Student: The target is the ferric uptake regulation protein from Dyadobacter koreensis: MILSDEIKNYCTSKNLRCTNNRLMLADYLQKLEGKAEADTLYMMFRKNGIKISPATIYQMLDWMVRQGFVTRIPGDNRRNVYCVQPGPMVS

The starting minibinder is: NNEEFEAFQRYLMRQAGGDPVAERLLYDLANVRNRAQLARVLARYDAPRLDRILRDFRREFRAAMRRRQ

Computed backbone of the complex, before any changes:
């Protein structure tokens, strides 16, 4: 299952715009084995030369949580960890 | 400045798991483009809680700037 494809298909089905940054965030999260802190994802955008604010990344993650693509879990260091939901939709 | 504002947002991102006020503030900052918008966002927050967040951030930020030069 490819998270960015699921998100793109969802957005298309709802006639919602799906930005490249949102799809890249999904790809980065999946590259990190589906589990990451928000700052780790921010650093991946920075490493790849993509200018995006931390606040925007947080809003994109929150959107993914609200839609059911991602779960927000408290980490041991009291920082939230974001995990890809296994197969929330059957194709 | 942009560097300080970005650093503040990263600070809030690190605090969000343990501080609901920091989490809400980070979310509200996504669309802030100028100082007037920032002031309006900050005015919605309880002053003692906001002051603690800002004080702790400034201490961390100043320490980081000293390490860089």

Tutor: Every structure and every effect on binding here is a computed prediction, not a measurement.

Student: The first round makes R14E and A16I in the binder, where Arg14 lies against target Arg79 and Ala16 against target Tyr58. Is this a stronger binder or a weaker one?

Tutor: A much weaker one, by prediction. Ile16 still meets Tyr58, but Glu14 hardly reaches Arg79 despite their opposite charges, and binder Met13 loses target Ala38. Either substitution could be responsible.

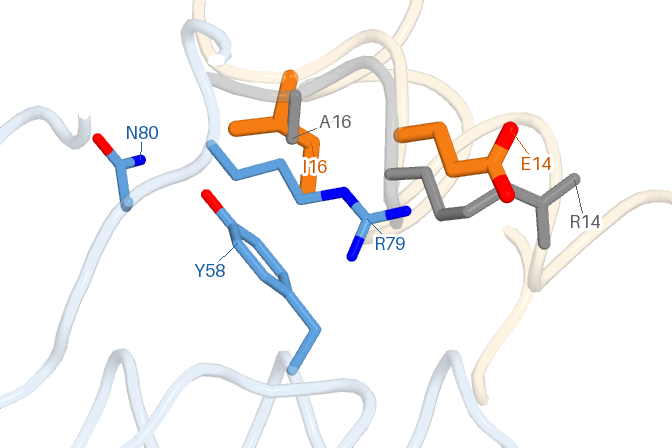
A16I and R14E near Tyr58, Arg79 and Asn80, with old side chains gray, new ones orange and target residues blue. In every panel, a dashed line is a polar contact in that particular model; some don't hold up in repeat predictions, and the text doesn't count them.

Student: Binder Glu23 rests on target Tyr58 and hydrogen-bonds to it. Is E23K worth pursuing?

Tutor: No, it is predicted to bind worse. Lys23 stays against Tyr58 but loses the hydrogen bond and brings positive charge near target Arg72, which may be the cost in this setting.

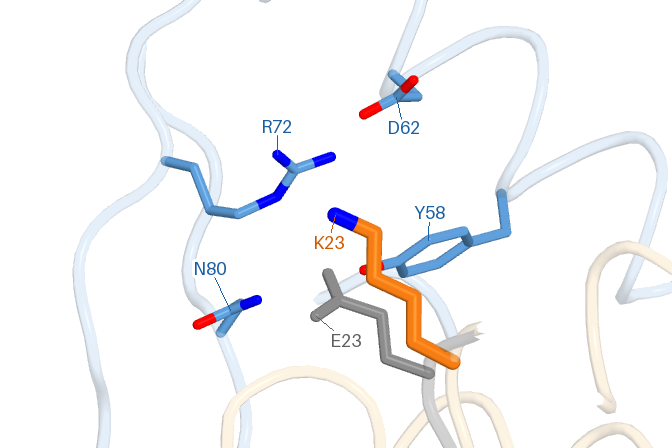
E23K beside target Tyr58, Asp62 and Arg72.

Student: Next come R10N, L26Y and L29H. Arg10 forms a salt bridge with target Asp39, Leu26 contacts target Ala55 and Tyr58, and Leu29 grazes Ala55. Keep or drop?

Tutor: Drop it; predicted binding suffers badly, and no reliable placement emerges. The three effects can't be separated.

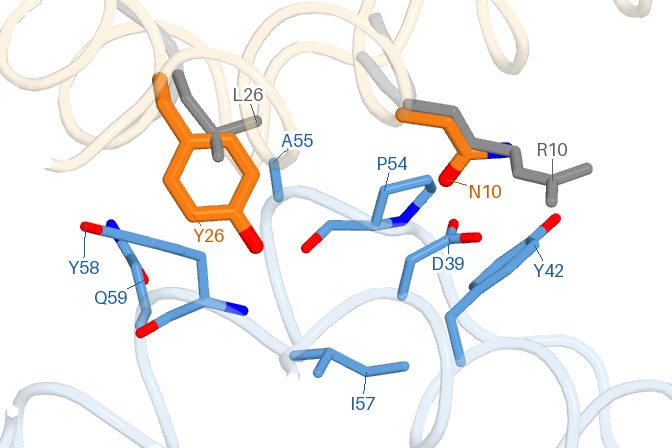
R10N and L26Y overlaid on the earlier pose, near target Asp39, Tyr42 and Tyr58.

Student: Suppose R35G were present, replacing an arginine with no lasting target contact. Would the binder be poorer?

Tutor: No, it is modelled as about equally good. Glycine makes no steady contact either, which probably explains it. The starting sequence remains the working design.

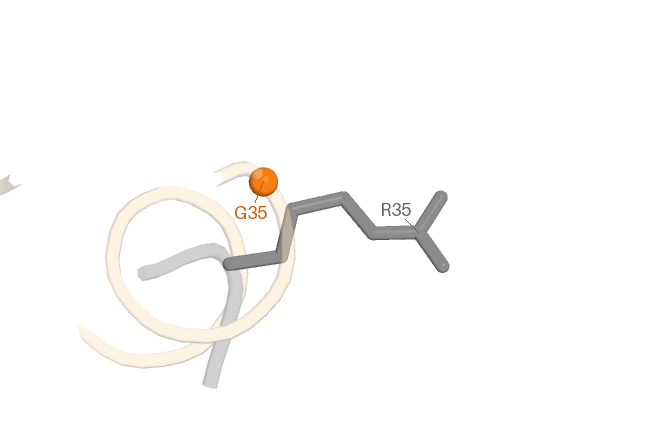
R35G, with no target residue near enough to draw.

Student: Besides pairing with target Asp39, binder Arg10 leans on target Tyr42 and Pro54. Tighter or looser after R10Q alone?

Tutor: Looser, in the prediction. Gln10 keeps that packing and hydrogen-bonds to Asp39, so a neutral polar group seems a poor exchange for the salt bridge here.

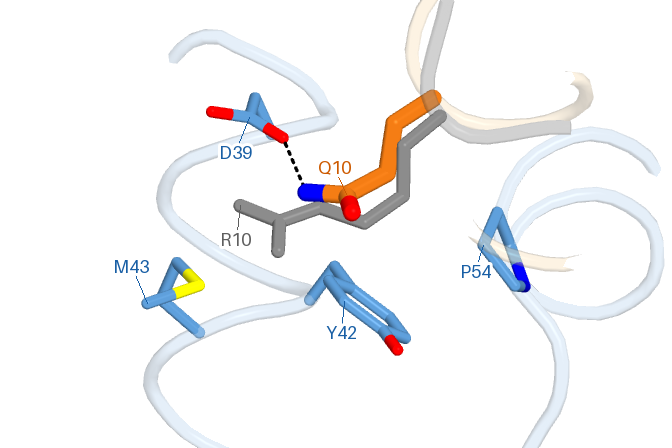
R10Q beside target Asp39, Tyr42 and Pro54.

Student: L26Q replaces the leucine lying against target Ala55 and Tyr58. Stronger binder or weaker?

Tutor: Far weaker, the prediction says, with no dependable bound arrangement. Glutamine is similar in size, but burying its amide against a methyl group and an aromatic ring is probably costly.

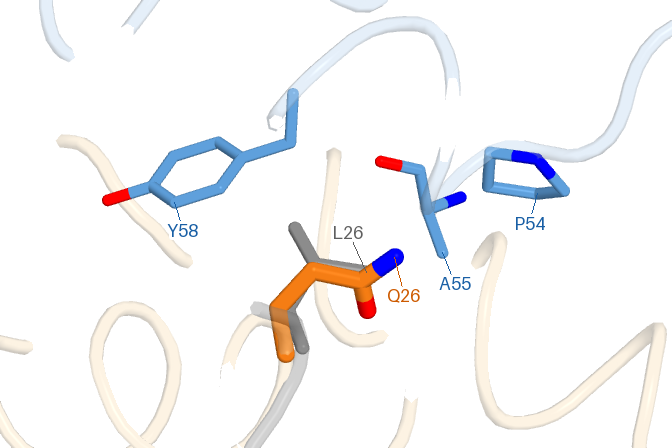
L26Q beside target Pro54, Ala55 and Tyr58.

Student: Are E23V, L26W and Y27I together worth pursuing? Glu23 and Leu26 both touch target Tyr58, while Tyr27 meets target Gln59 and Asp62.

Tutor: No, expected binding is much worse, and the binder's position becomes uncertain. Tryptophan may be too bulky, though nothing isolates its effect.

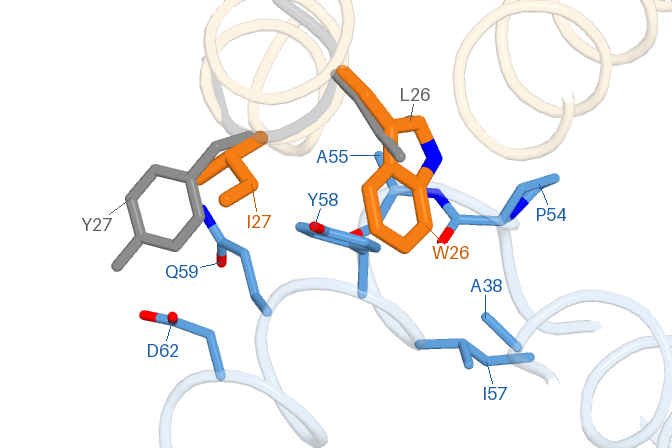
Y27I and L26W overlaid on the earlier pose, near target Ala55, Tyr58 and Gln59.

Student: Would you keep or drop R14K, at the arginine alongside target Arg79?

Tutor: Either way; computed binding doesn't shift. Lysine puts the same charge against Arg79, so presumably little changes. The working design retains Arg14.

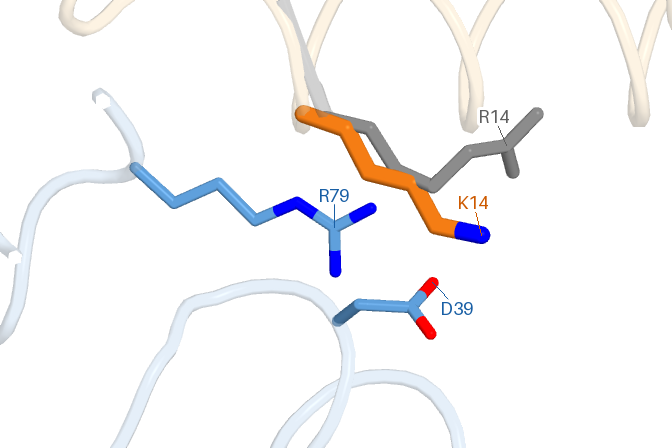
R14K beside target Asp39 and Arg79.

Student: Suppose N2A, E23K and L42F were present. Only Glu23 has a steady partner, target Tyr58. Would the binder be poorer?

Tutor: No, it is predicted to be better, and it becomes the working design. Lys23 lies on Tyr58 and now forms a salt bridge with target Asp62. Binder Met13 gains target Ile57, and binder Leu26 gains target Pro54. Since E23K alone does worse, one or both companions seem to matter, but neither holds a target contact that would explain how.

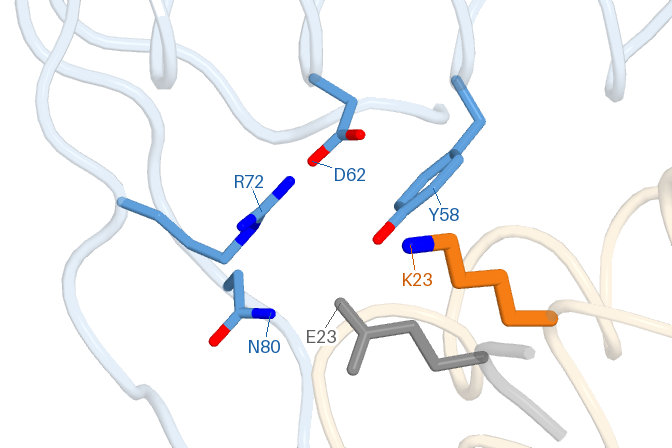
E23K among target Tyr58, Asp62 and Arg72.

Student: Binder Gly18 only brushes target Arg78. Tighter or looser after G18N?

Tutor: Tighter, as modelled, so it joins the working design. Asn18 hydrogen-bonds to target Asn80, and binder Glu60 gains a salt bridge with target Arg79. The amide likely reaches a partner that glycine, lacking a side chain, cannot.

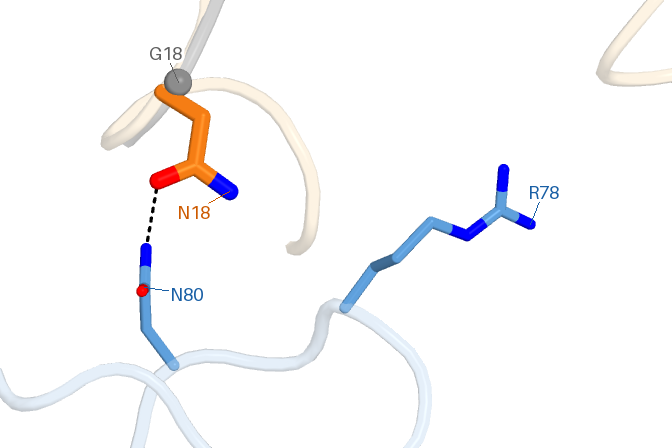
G18N beside target Arg78 and Asn80.

Student: Binder Arg10 now touches target Asp39, Tyr42 and Met43, close to target Arg46. Does R10I make a stronger binder or a weaker one?

Tutor: Neither; predicted binding is equivalent, and Arg10 stays. Ile10 keeps only Tyr42, and the salt bridges from binder Lys23 and Glu60 disappear too. The contacts don't explain why isoleucine is tolerated when glutamine isn't, and the two are tried in different backgrounds.

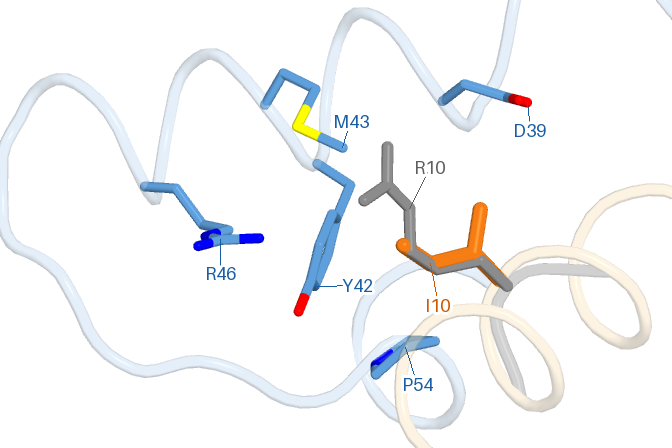
R10I beside target Asp39, Tyr42 and Arg46.

Student: Is M13Q with L26Q worth pursuing? Met13 nestles among target Ala38, Asp39, Tyr42, Pro54 and Ile57, and Leu26 covers target Pro54, Ala55 and Tyr58.

Tutor: No, computed binding is far worse, with no trustworthy docking. Both substitutions put polar groups on a largely nonpolar surface, which is the likely trouble.

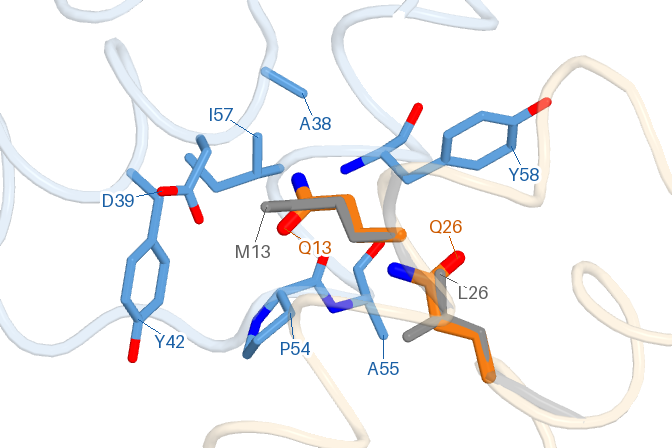
M13Q and L26Q overlaid on the earlier pose, near target Tyr42, Pro54 and Tyr58.

Student: M13T changes only the methionine in that hollow. Keep or drop?

Tutor: Drop it; predicted binding falls sharply, and the binder finds no clear seat. Short, branched threonine probably cannot fill the space methionine occupies.

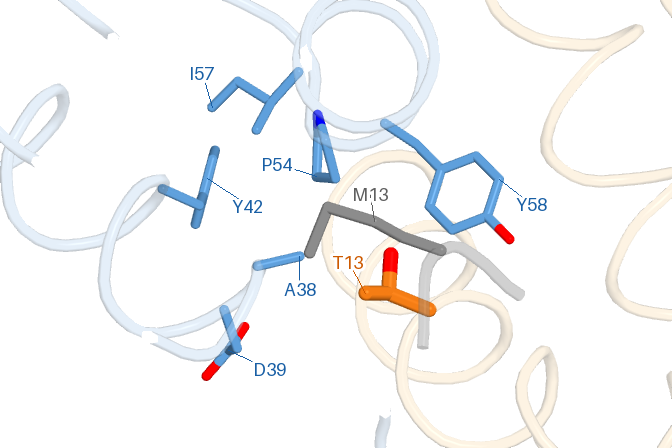
M13T among target Ala38, Tyr42, Pro54 and Ile57.

Student: Suppose L26Q were made in this working design, where the leucine also touches target Pro54. A poorer binder?

Tutor: Yes, far poorer by prediction, again without a settled complex. The gains elsewhere apparently cannot replace this nonpolar contact.

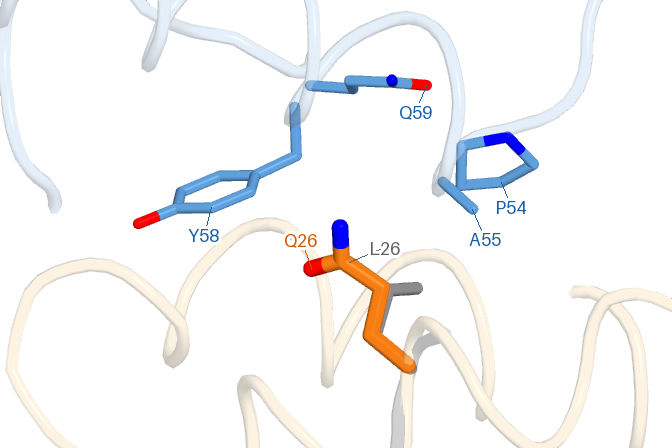
L26Q overlaid on the earlier pose, near target Pro54, Ala55 and Tyr58.

Student: Tighter or looser after G17S, L26A and E60N? Gly17 skims target Tyr58, Arg72 and Asn80, Leu26 covers its usual patch, and Glu60 pairs with target Arg79.

Tutor: Much looser, as computed, and the placement is unresolved. Alanine may leave a gap where leucine sits, but the other substitutions could contribute.

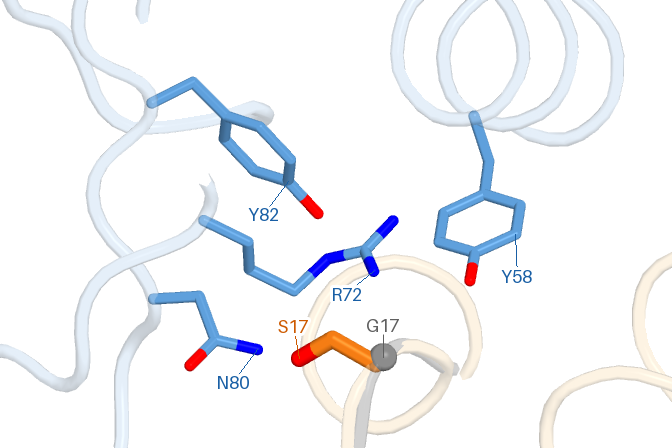
G17S overlaid on the earlier pose, near target Tyr58, Arg72 and Asn80.

Student: This round makes E4I and A30D. Glu4 has no regular target partner, and Ala30 now just grazes target Ala55. Stronger or weaker?

Tutor: Stronger, the prediction says, and both enter the working design. Asp30 rests on Ala55 and hydrogen-bonds to target Ser53, although binder Glu60 loses its salt bridge. A carboxylate suits a serine hydroxyl, and Ile4 makes no steady contact, but neither substitution is tested alone.

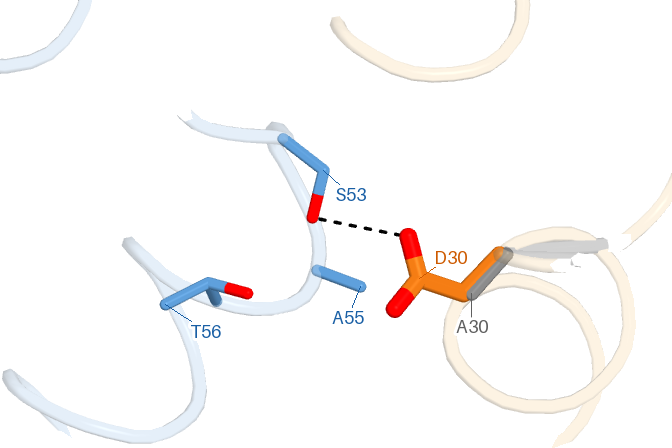
A30D beside target Ser53, Ala55 and Thr56.

Student: Is M13N worth pursuing? It replaces the methionine set against target Tyr42, Pro54, Ile57 and their neighbours.

Tutor: No, it is expected to bind far worse, and no convincing complex forms. Like threonine, asparagine is shorter and more polar, so it probably leaves the hollow poorly filled.

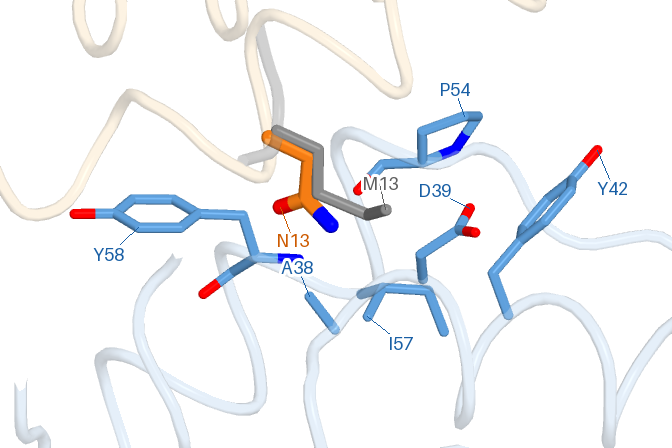
M13N among target Ala38, Tyr42, Pro54 and Ile57.

Student: Would you keep or drop R10K, L26M and E60N together? Arg10 pairs with target Asp39, Leu26 meets target Pro54, Ala55 and Tyr58, and Glu60 now lacks a stable partner.

Tutor: Drop them; modelled binding suffers greatly. The geometry is too uncertain for contacts to show why.

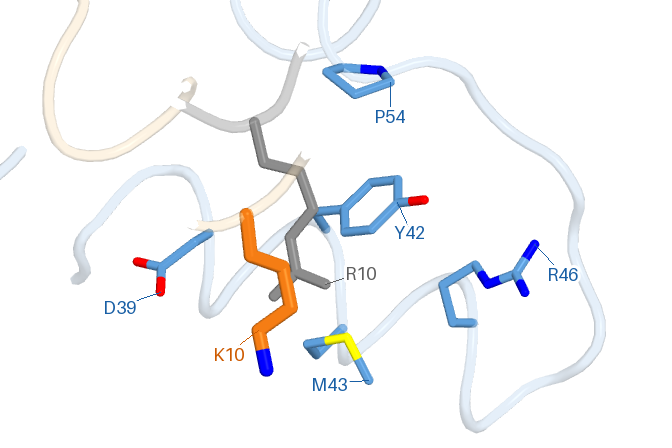
R10K beside target Asp39, Tyr42 and Arg46.

Student: Tighter or looser after L26M alone, on that same patch?

Tutor: Far looser, by prediction. Met26 keeps target Pro54 and Tyr58 but loses Ala55. Binder Asn18 also loses its bond to target Asn80, and binder Lys23 leaves Tyr58. Methionine is nonpolar too, so leucine's branched shape appears to matter.

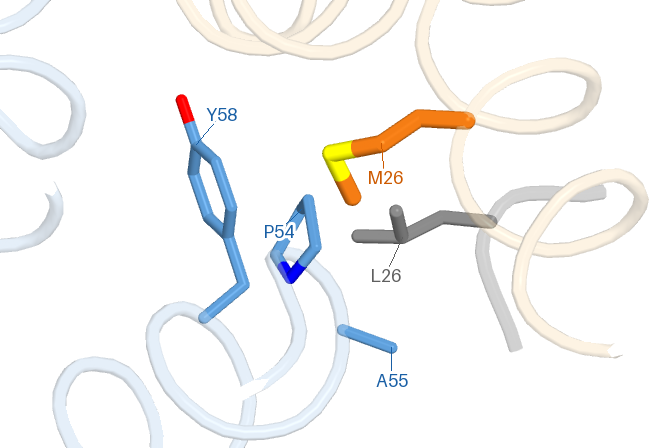
L26M beside target Pro54, Ala55 and Tyr58.

Student: Which design is best overall?

Tutor: The one carrying N2A, E4I, G18N, E23K, A30D and L42F, with a confidently modelled interface and far better predicted binding than the start: NAEIFEAFQRYLMRQAGNDPVAKRLLYDLDNVRNRAQLARVFARYDAPRLDRILRDFRREFRAAMRRRQ

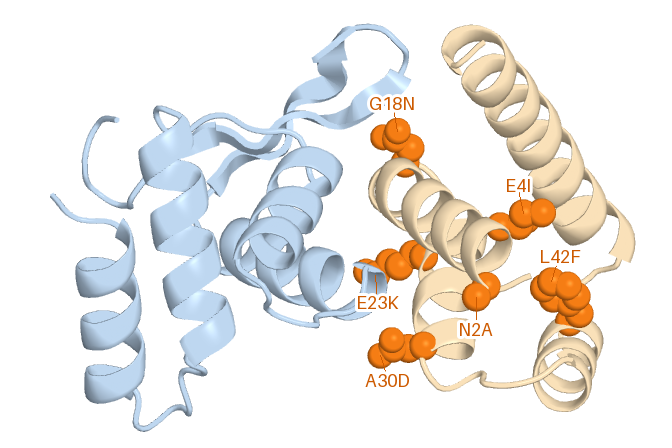
The final complex, with the target pale blue, the binder pale orange and side chains that differ from the start as orange spheres.

Student: What does this target want from a binder?

Tutor: The predictions favor closely fitting nonpolar side chains at the centre: binder Met13 against target Ala38, Tyr42, Pro54 and Ile57, and binder Leu26 over target Pro54, Ala55 and Tyr58.

Around them, they favor matched polar partners, most clearly binder Asn18 with target Asn80. Binder Lys23 with target Asp62 and binder Asp30 with target Ser53 also fit, though their support comes only from combined substitutions. Binder position 10 accepts arginine or isoleucine, and position 14 arginine or lysine.

They argue against glutamine at binder position 10, Lys23 introduced alone, and Glu14 combined with Ile16. Above all, they disfavor shorter polar residues at position 13 and every replacement tried for Leu26, even methionine.